Substitutions in an antibody Fv modelled against the RQC P-site tRNA stabilizing factor

A lone arginine stood out on a glutamate-rich patch of strands and loops in the target, the RQC P-site tRNA stabilizing factor from Bacillota. The binder was an antibody Fv, and each trial made substitutions in the current lead, the best design up to that point. All structures and changes in binding described here were predicted by computation, and none was measured.

Target sequence: MRIDKFLKVSRLIKRRTIAKEVAGAGRLQVNGQVAKAGTEVVPGDEVTIRYGRKTLKVRVEHLGNAPQKEQAATMYTTLEEKKVDEESSKEL

Starting design: VH: QVQLVQSGAEVKKPGASVKVSCKASGYTFTYRNMHWVRQAPGQGLEWMGNIQIARAKTNYAEKFKNRVTMTRDTSISTAYMELSRLRSDDTAVYYCAREGSGPAFAYWGQGTLVTVSS VL: DIVMTQSPLSLPVTPGEPASISCRSSQNLLFSNGNTLLEWYLQKPGQSPQLLIYKVSNRASGVPDRFSGSGSGTDFTLKISRVEAEDVGVYYCFQIKGSPGTFGQGTKVEIK

Computed backbone of the complex, before any changes:
Amino acid sequence: MRIDKFLKVSRLIKRRTIAKEVAGAGRLQVNGQVAKAGTEVVPGDEVTIRYGRKTLKVRVEHLGNAPQKEQAATMYTTLEEKKVDEESSKEL
Amino acid sequence: QVQLVQSGAEVKKPGASVKVSCKASGYTFTYRNMHWVRQAPGQGLEWMGNIQIARAKTNYAEKFKNRVTMTRDTSISTAYMELSRLRSDDTAVYYCAREGSGPAFAYWGQGTLVTVSS
Amino acid sequence: DIVMTQSPLSLPVTPGEPASISCRSSQNLLFSNGNTLLEWYLQKPGQSPQLLIYKVSNRASGVPDRFSGSGSGTDFTLKISRVEAEDVGVYYCFQIKGSPGTFGQGTKVEIK
Repeated sequence: MRIDKFLKVSRLIKRRTIAKEVAGAGRLQVNGQVAKAGTEVVPGDEVTIRYGRKTLKVRVEHLGNAPQKEQAATMYTTLEEKKVDEESSKEL
Repeated sequence: QVQLVQSGAEVKKPGASVKVSCKASGYTFTYRNMHWVRQAPGQGLEWMGNIQIARAKTNYAEKFKNRVTMTRDTSISTAYMELSRLRSDDTAVYYCAREGSGPAFAYWGQGTLVTVSS
Repeated sequence: DIVMTQSPLSLPVTPGEPASISCRSSQNLLFSNGNTLLEWYLQKPGQSPQLLIYKVSNRASGVPDRFSGSGSGTDFTLKISRVEAEDVGVYYCFQIKGSPGTFGQGTKVEIK
């Protein structure tokens, strides 16, 4: 499944066009590598999404049909969610 | 039913290598990560690493990074853990463990005793 | 690495009495969405480990309701409301918020 579709159907990003814009801005990673909108994801992949000052890291659980919000949330497990804190992540 | 069946016990000399197998059944093998956990006699559990079956992507604990190799053969639904340059303190029961929905280890193999003695 | 510290390491119990095992992490395990990937495993004598509790407080399938998990942040507790003879073994907490996953040292529960 393309990552832009995955982000939309999992409801991690509202619209597929926004997912493409986020990918084009270099804000998506799959397994630590910068991803394009067409990058394919499979179960067990780790997807990192940068929402401005917030970074979300999830693991892909399944790519099945998930039409409802609760079902869409089963498509991933949140591994890490952190804010970009320039003081705590600063160069010391 | 999900089952993980491991290869039998092994006796090795120091400096040798061992390759433990874990045959999976009852689920789509490529859909779940496989972990390896060991336990020295009378000691606690120690996480060694995992493998994403779908991509053969591995993550190793730093302690084992230079000596462990985790692989799989999707055609026979089997995961492998190979540990090289064995020492006597590598004597342990080695377990494979599959993640459930989420990272919890819902399914465990029966364990494989590896004895390293001179 | 995140260090998981269990207390006590040995817990002799009388059947029918409550038991409590503490697990403390060196780092906060709470994600900002409220998830905490903290688990409890029981290894009975001569057996493979078995999952008891996942996500702090959810019992795995087939686990009796006398087992309960609680806690947040860095401090977590497994409680057994009334210990039975079949509950003997070594209890481990486990985290995988980050790589690598790490177990606590184990708490050996045995009958007095």

Numbering ran sequentially along each chain and followed no antibody scheme. Binder residues are marked heavy or light, and residues without a chain name belong to the target.

The first trial combined heavy T30V/Q52N/P103D with light S32N. The starting design had no reliable placement on the target, so none of its residues had assignable contacts. The modelled interface deteriorated. The variant also lacked a dependable pose, leaving the loss unexplained.

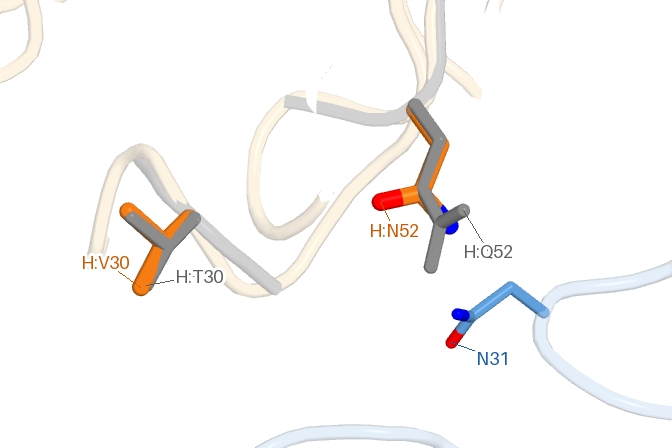
Heavy T30V/Q52N near target N31, with the old binder laid onto the new pose, old side chains in gray, new ones in orange and target residues in blue. Throughout, dashed lines are the polar contacts of just the one model drawn; a bond that most other predictions lack is treated as absent in the text.

Trial 2 made heavy Y31W/R32H/S101R, enlarging an aromatic ring, removing an arginine from CDR-H1 and adding one to CDR-H3. This too worsened the modelled interface, and no trustworthy contacts emerged to show why.

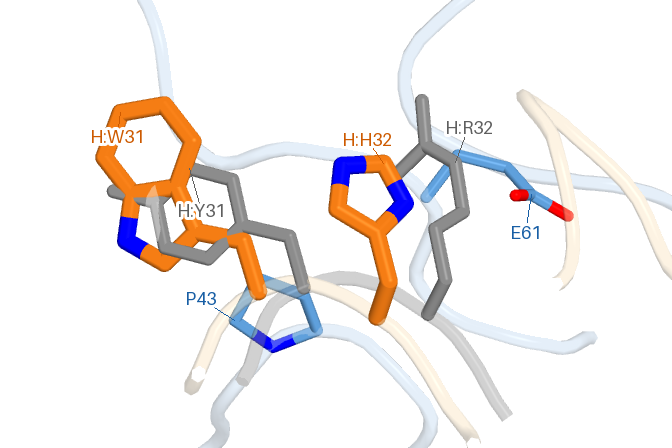
Heavy Y31W/R32H with target P43 and E61.

Light N33Q, in trial 3, lengthened a CDR-L1 amide by one methylene. The modelled interface was essentially unchanged, as might suit so conservative a substitution. The pose stayed uncertain, and the starting design remained the current lead.

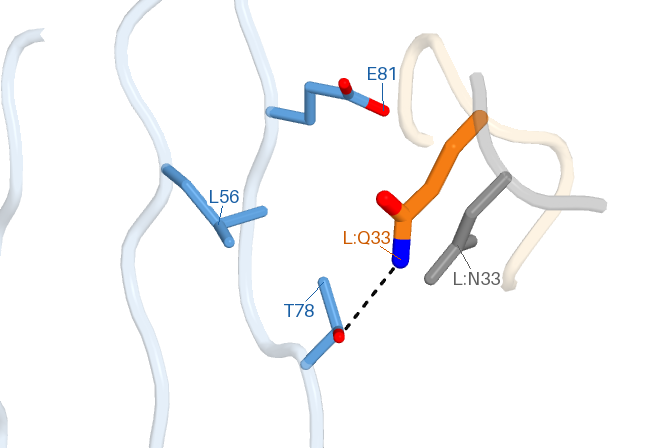
Light N33Q with target L56, T78 and E81.

In trial 4, heavy Q52T/G102R/P103E shortened a CDR-H2 side chain and replaced a glycine and a proline in CDR-H3 with opposite charges. The modelled interface deteriorated. A change in loop shape was a possible cause, but there was no firm pose in which to check it.

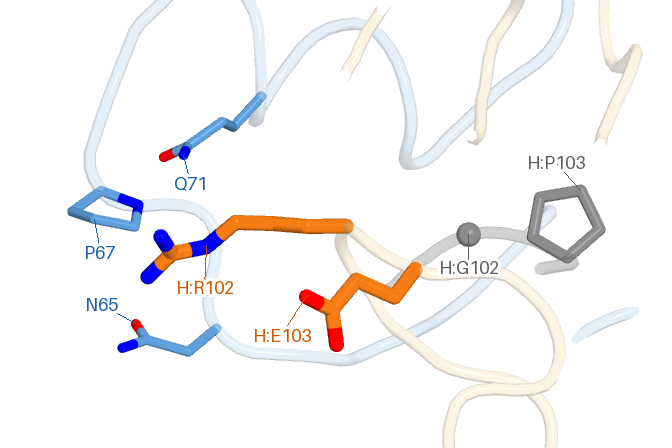
Heavy G102R/P103E overlaid in the new pose, near target N65, P67 and Q71.

Trial 5 paired heavy E99P with light F31I/N35Q, taking an acid from CDR-H3 and an aromatic ring from CDR-L1. The result was a poorer modelled interface, still without a defined placement.

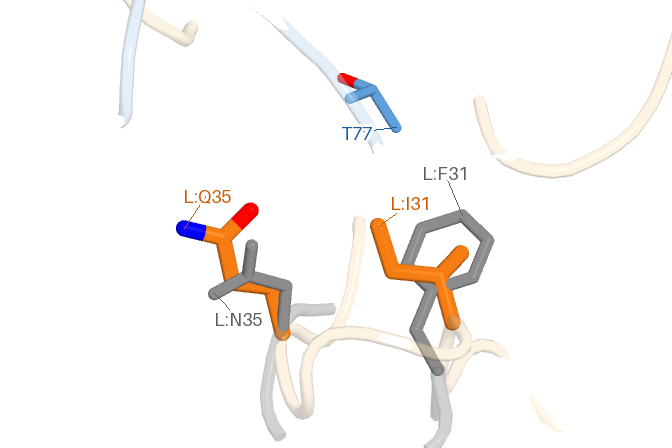
Light F31I/N35Q overlaid in the new pose, near target T77.

Heavy G100D, alone in trial 6, exchanged a CDR-H3 glycine for an acid. The modelled interface deteriorated. Either lost flexibility or added charge could have been responsible, and no reliable contacts distinguished them.

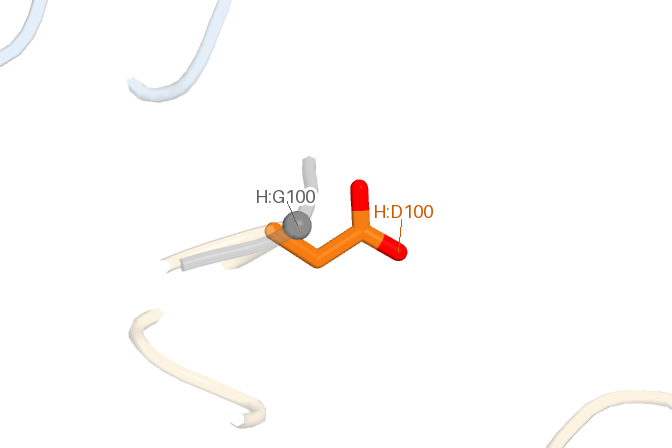
Heavy G100D overlaid in the new pose, with no target residue close enough to draw.

Trial 7 introduced heavy T30N/N33K and light S32A/N35I, adding positive charge to CDR-H1 and stripping two polar groups from CDR-L1. Again the modelled interface worsened, and the binder's position remained unresolved.

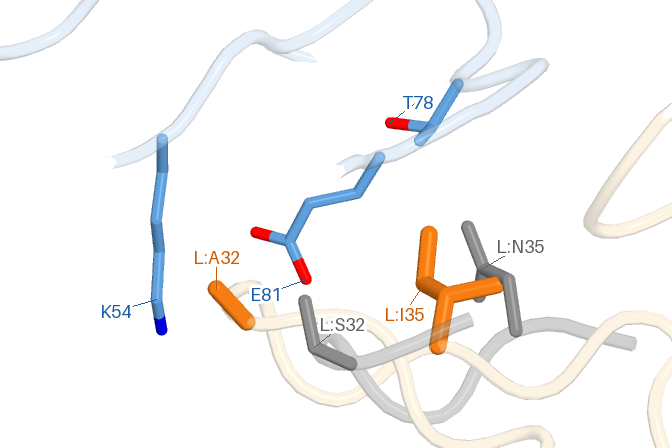
Light S32A/N35I with target K54, T78 and E81.

Heavy R55D/G102Y and light N33D/L37M made the binder more negative in trial 8. The modelled interface deteriorated. Extra acids might have suited an acidic patch poorly, although without a credible pose this was conjecture.

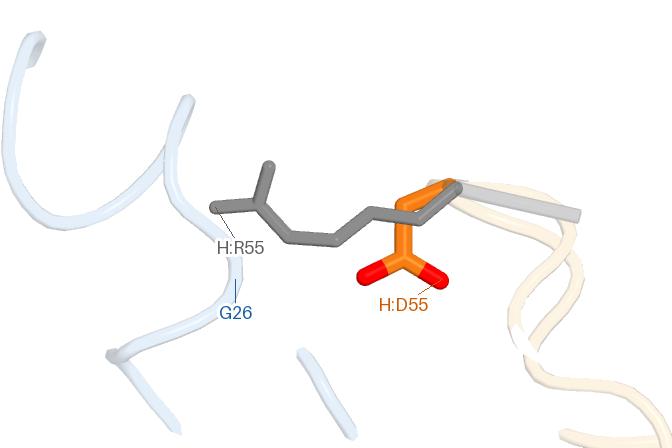
Heavy R55D overlaid in the new pose, near target G26.

Trial 9 joined the conservative heavy Y31F/R55K to the more drastic light F31R/K97N. The modelled interface declined, with no dependable contacts to account for it, and the starting design was retained.

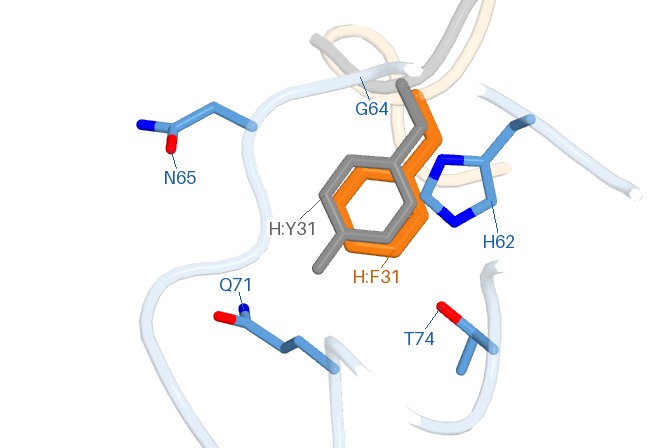
Heavy Y31F overlaid in the new pose, near target H62, G64, N65, Q71 and T74.

Trial 10 applied heavy I53P/K57Y/S101P and light L37N, all at positions with no known partners. The modelled interface improved greatly, and the variant became the current lead, now with a defined pose. Light N37 in CDR-L1 formed a hydrogen bond to the backbone of T78, which a leucine side chain could not do, and heavy Y57 in CDR-H2 rested against N31. Neither proline made a lasting target contact, though they may have stiffened CDR-H2 and CDR-H3. Because the substitutions arrived together, none could be credited individually.

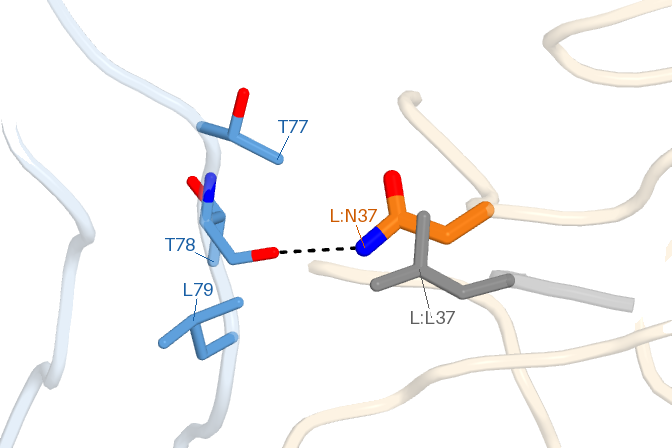
Light L37N with target T77, T78 and L79.

In trial 11, heavy P103V replaced a CDR-H3 proline that lay against T77. The modelled interface improved, and the valine was carried forward. It only grazed R59, but heavy N33 in CDR-H1 now sat against G44 and hydrogen-bonded to its backbone. The benefit therefore seemed indirect, perhaps because releasing the proline constraint let neighbouring loops settle onto the target.

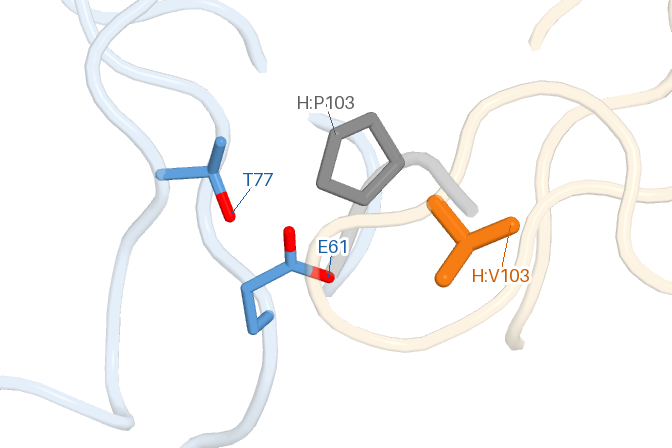
Heavy P103V with target E61 and T77.

Light I96M, in trial 12, altered a CDR-L3 residue in marginal contact with L79. The modelled interface held about level, and isoleucine was kept. Methionine made the same glancing contact, so its longer, more flexible chain apparently found nothing further to fill.

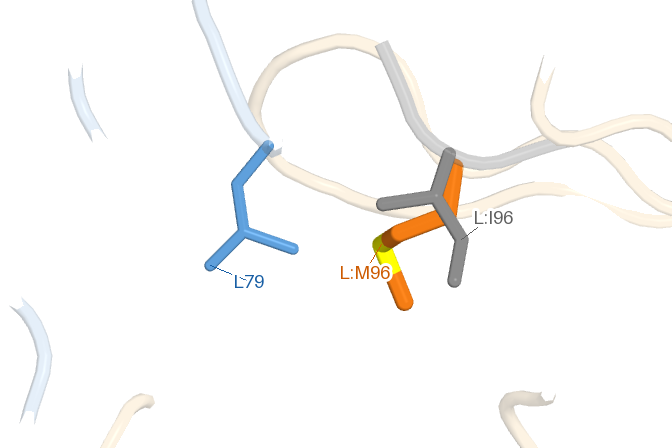
Light I96M with target L79.

Trial 13 tested heavy N33I at the asparagine that contacted G44 and bonded to its backbone. There was little change in the modelled interface, and the current lead stood. Isoleucine gave up the hydrogen bond but packed against both G44 and R59, while heavy E99 lost its own packing against R59. These gains and losses plausibly cancelled.

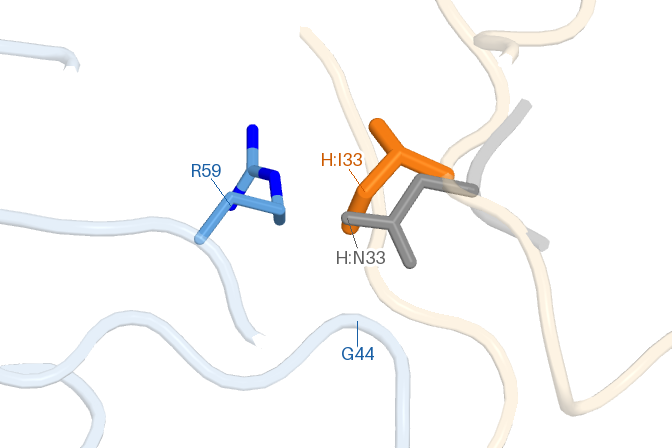
Heavy N33I with target G44 and R59.

Trial 14 combined heavy N33P/Q52S with light K97L. Beforehand, heavy N33 held the G44 backbone and light K97 just reached L79. Heavy Q52 hydrogen-bonded to N31, D45 and the backbone of P43, and lay against G44 and D45. The modelled interface improved, and all three substitutions entered the current lead.

Heavy P33 now packed against R59, and the bond to the G44 backbone passed to the short hydroxyl side chain of heavy S52. Light L97 merely brushed L79 and E80. Elsewhere, heavy Y31 gained contact with P43, while heavy E99 lost packing against R59, though it formed a salt bridge with it, and came near the like-charged E61. Compact residues at heavy 33 and 52 may have allowed a closer fit that outweighed the glutamine's lost bonds, but the individual contributions were not separated.

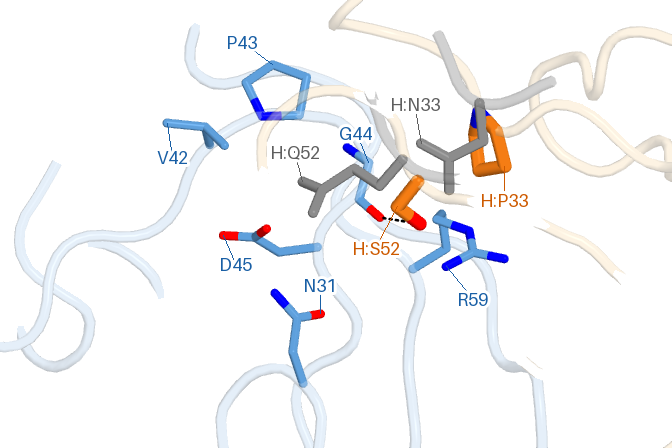
Heavy N33P/Q52S with target N31, P43, G44, D45 and R59.

In trial 15, heavy P33L put a larger hydrophobic residue in place of the proline against R59. The modelled interface deteriorated sharply, and the binder could no longer be placed reliably. Leucine may have crowded the arginine or relaxed a useful bend in CDR-H1. Since isoleucine had been tolerated here in an earlier background, the problem probably depended on side-chain shape or surroundings as well as size.

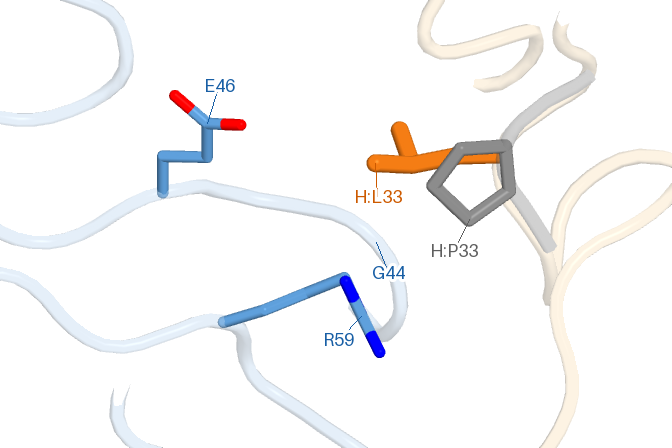
Heavy P33L with target G44, E46 and R59.

Trial 16 made heavy Y31L/Y57Q/E99Y/P101Y. In the current lead, heavy Y31 lay on P43, heavy Y57 covered N31 and E46, heavy E99 paired with R59 close to E61, and heavy P101 skimmed E61 and T77. A large deterioration of the modelled interface followed, and the defined pose was lost. Removing two aromatic contacts and a salt bridge at once was a likely cause, although new bulk in CDR-H3 could also have contributed.

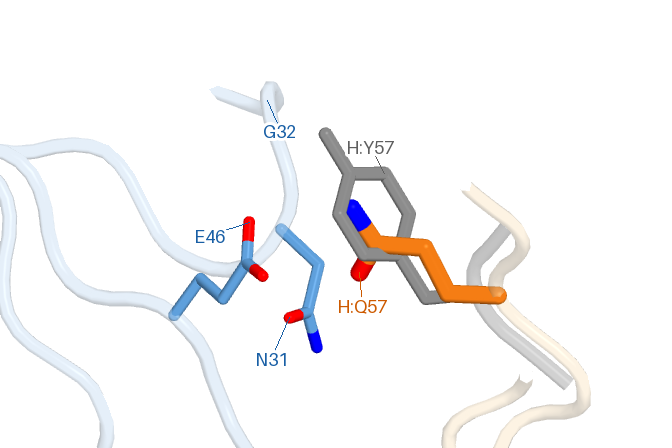
Heavy Y57Q with target N31, G32 and E46.

Heavy R32Y, in trial 17, replaced the CDR-H1 arginine that formed a salt bridge with E61. The modelled interface became far worse. The binder adopted a different pose, with the tyrosine against H62 and G64. As this was a single substitution, it suggested that the charge pair, which a neutral ring could not reproduce, helped fix the binder's orientation.

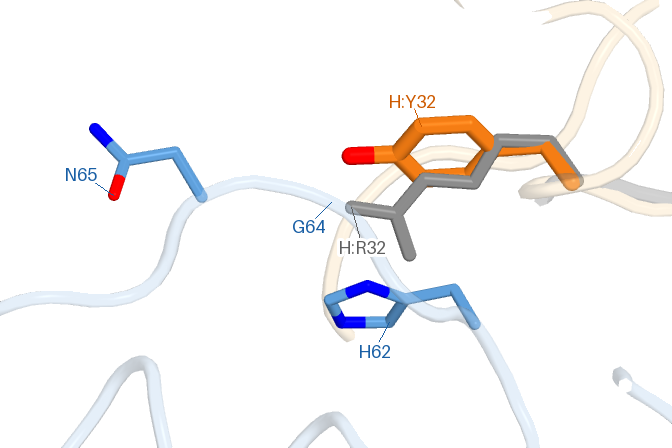
Heavy R32Y overlaid in the new pose, near target H62, G64 and N65.

Trial 18 brought together heavy P33A/Y57F and light F31L. Heavy P33 had contacted R59, heavy Y57 had contacted N31 and E46, and light F31 had stretched along the strand from T78 to E81. The modelled interface deteriorated severely. Heavy A33 scarcely reached R59 and light L31 retained only T78, whereas heavy F57 kept the tyrosine's partners and added G32. Lost packing at heavy 33 and light 31 was thus the likelier explanation, though neither substitution was tested alone.

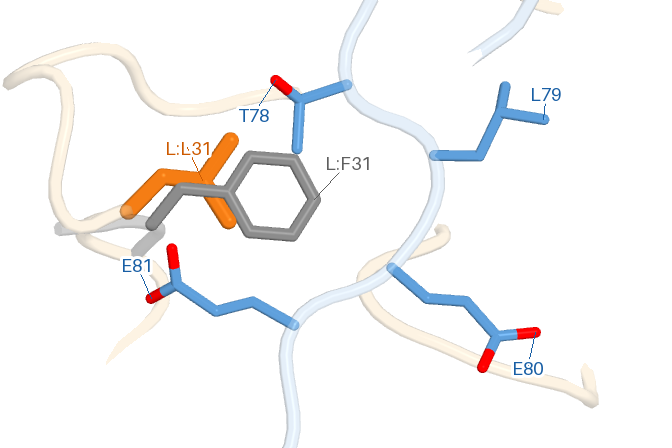
Light F31L with target T78, L79, E80 and E81.

The best design overall was that of trial 14, carrying heavy N33P/Q52S/I53P/K57Y/S101P/P103V and light L37N/K97L. Its modelled interface was greatly improved over the start and was predicted with confidence.

Final design: VH: QVQLVQSGAEVKKPGASVKVSCKASGYTFTYRPMHWVRQAPGQGLEWMGNISPARAYTNYAEKFKNRVTMTRDTSISTAYMELSRLRSDDTAVYYCAREGPGVAFAYWGQGTLVTVSS VL: DIVMTQSPLSLPVTPGEPASISCRSSQNLLFSNGNTNLEWYLQKPGQSPQLLIYKVSNRASGVPDRFSGSGSGTDFTLKISRVEAEDVGVYYCFQILGSPGTFGQGTKVEIK

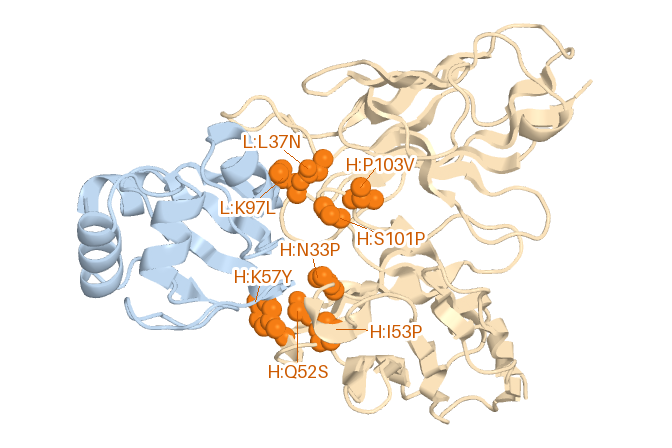
The whole final complex, with the target in pale blue, the binder in pale orange and side chains that differ from the start as orange spheres.

Taken together, the predictions favored a binder that met the target's R59 and E61 with complementary charges, an acid at heavy 99 and an arginine at heavy 32, with a compact proline at heavy 33 against R59. Heavy 32 and 33 had the most direct support, since a single substitution at either sharply weakened predicted binding. Nearby, the favored design placed aromatic rings at heavy 31, against P43, and heavy 57, against N31 and E46. Heavy R55 formed a salt bridge with D45 and bonded to the E40 backbone, and heavy N59 hydrogen-bonded to E46, although neither position was tested in isolation.

The predictions also favored small polar residues where the target exposed its backbone: serine at heavy 52 for G44 and asparagine at light 37 for T78. Along the strand from T77 to E81, light F31 supplied a broad ring, light S32 bonded to E81 and neighbouring K54, and heavy G102 and light G98 used their own backbones to bond to T77 and L79. Valine was preferred to proline at heavy 103. The changes to avoid, by these predictions, were loss of the heavy 32 arginine, leucine at heavy 33 and, on the weaker evidence of combined substitutions, removal of the heavy 99 acid or of the aromatic rings that lay against the target.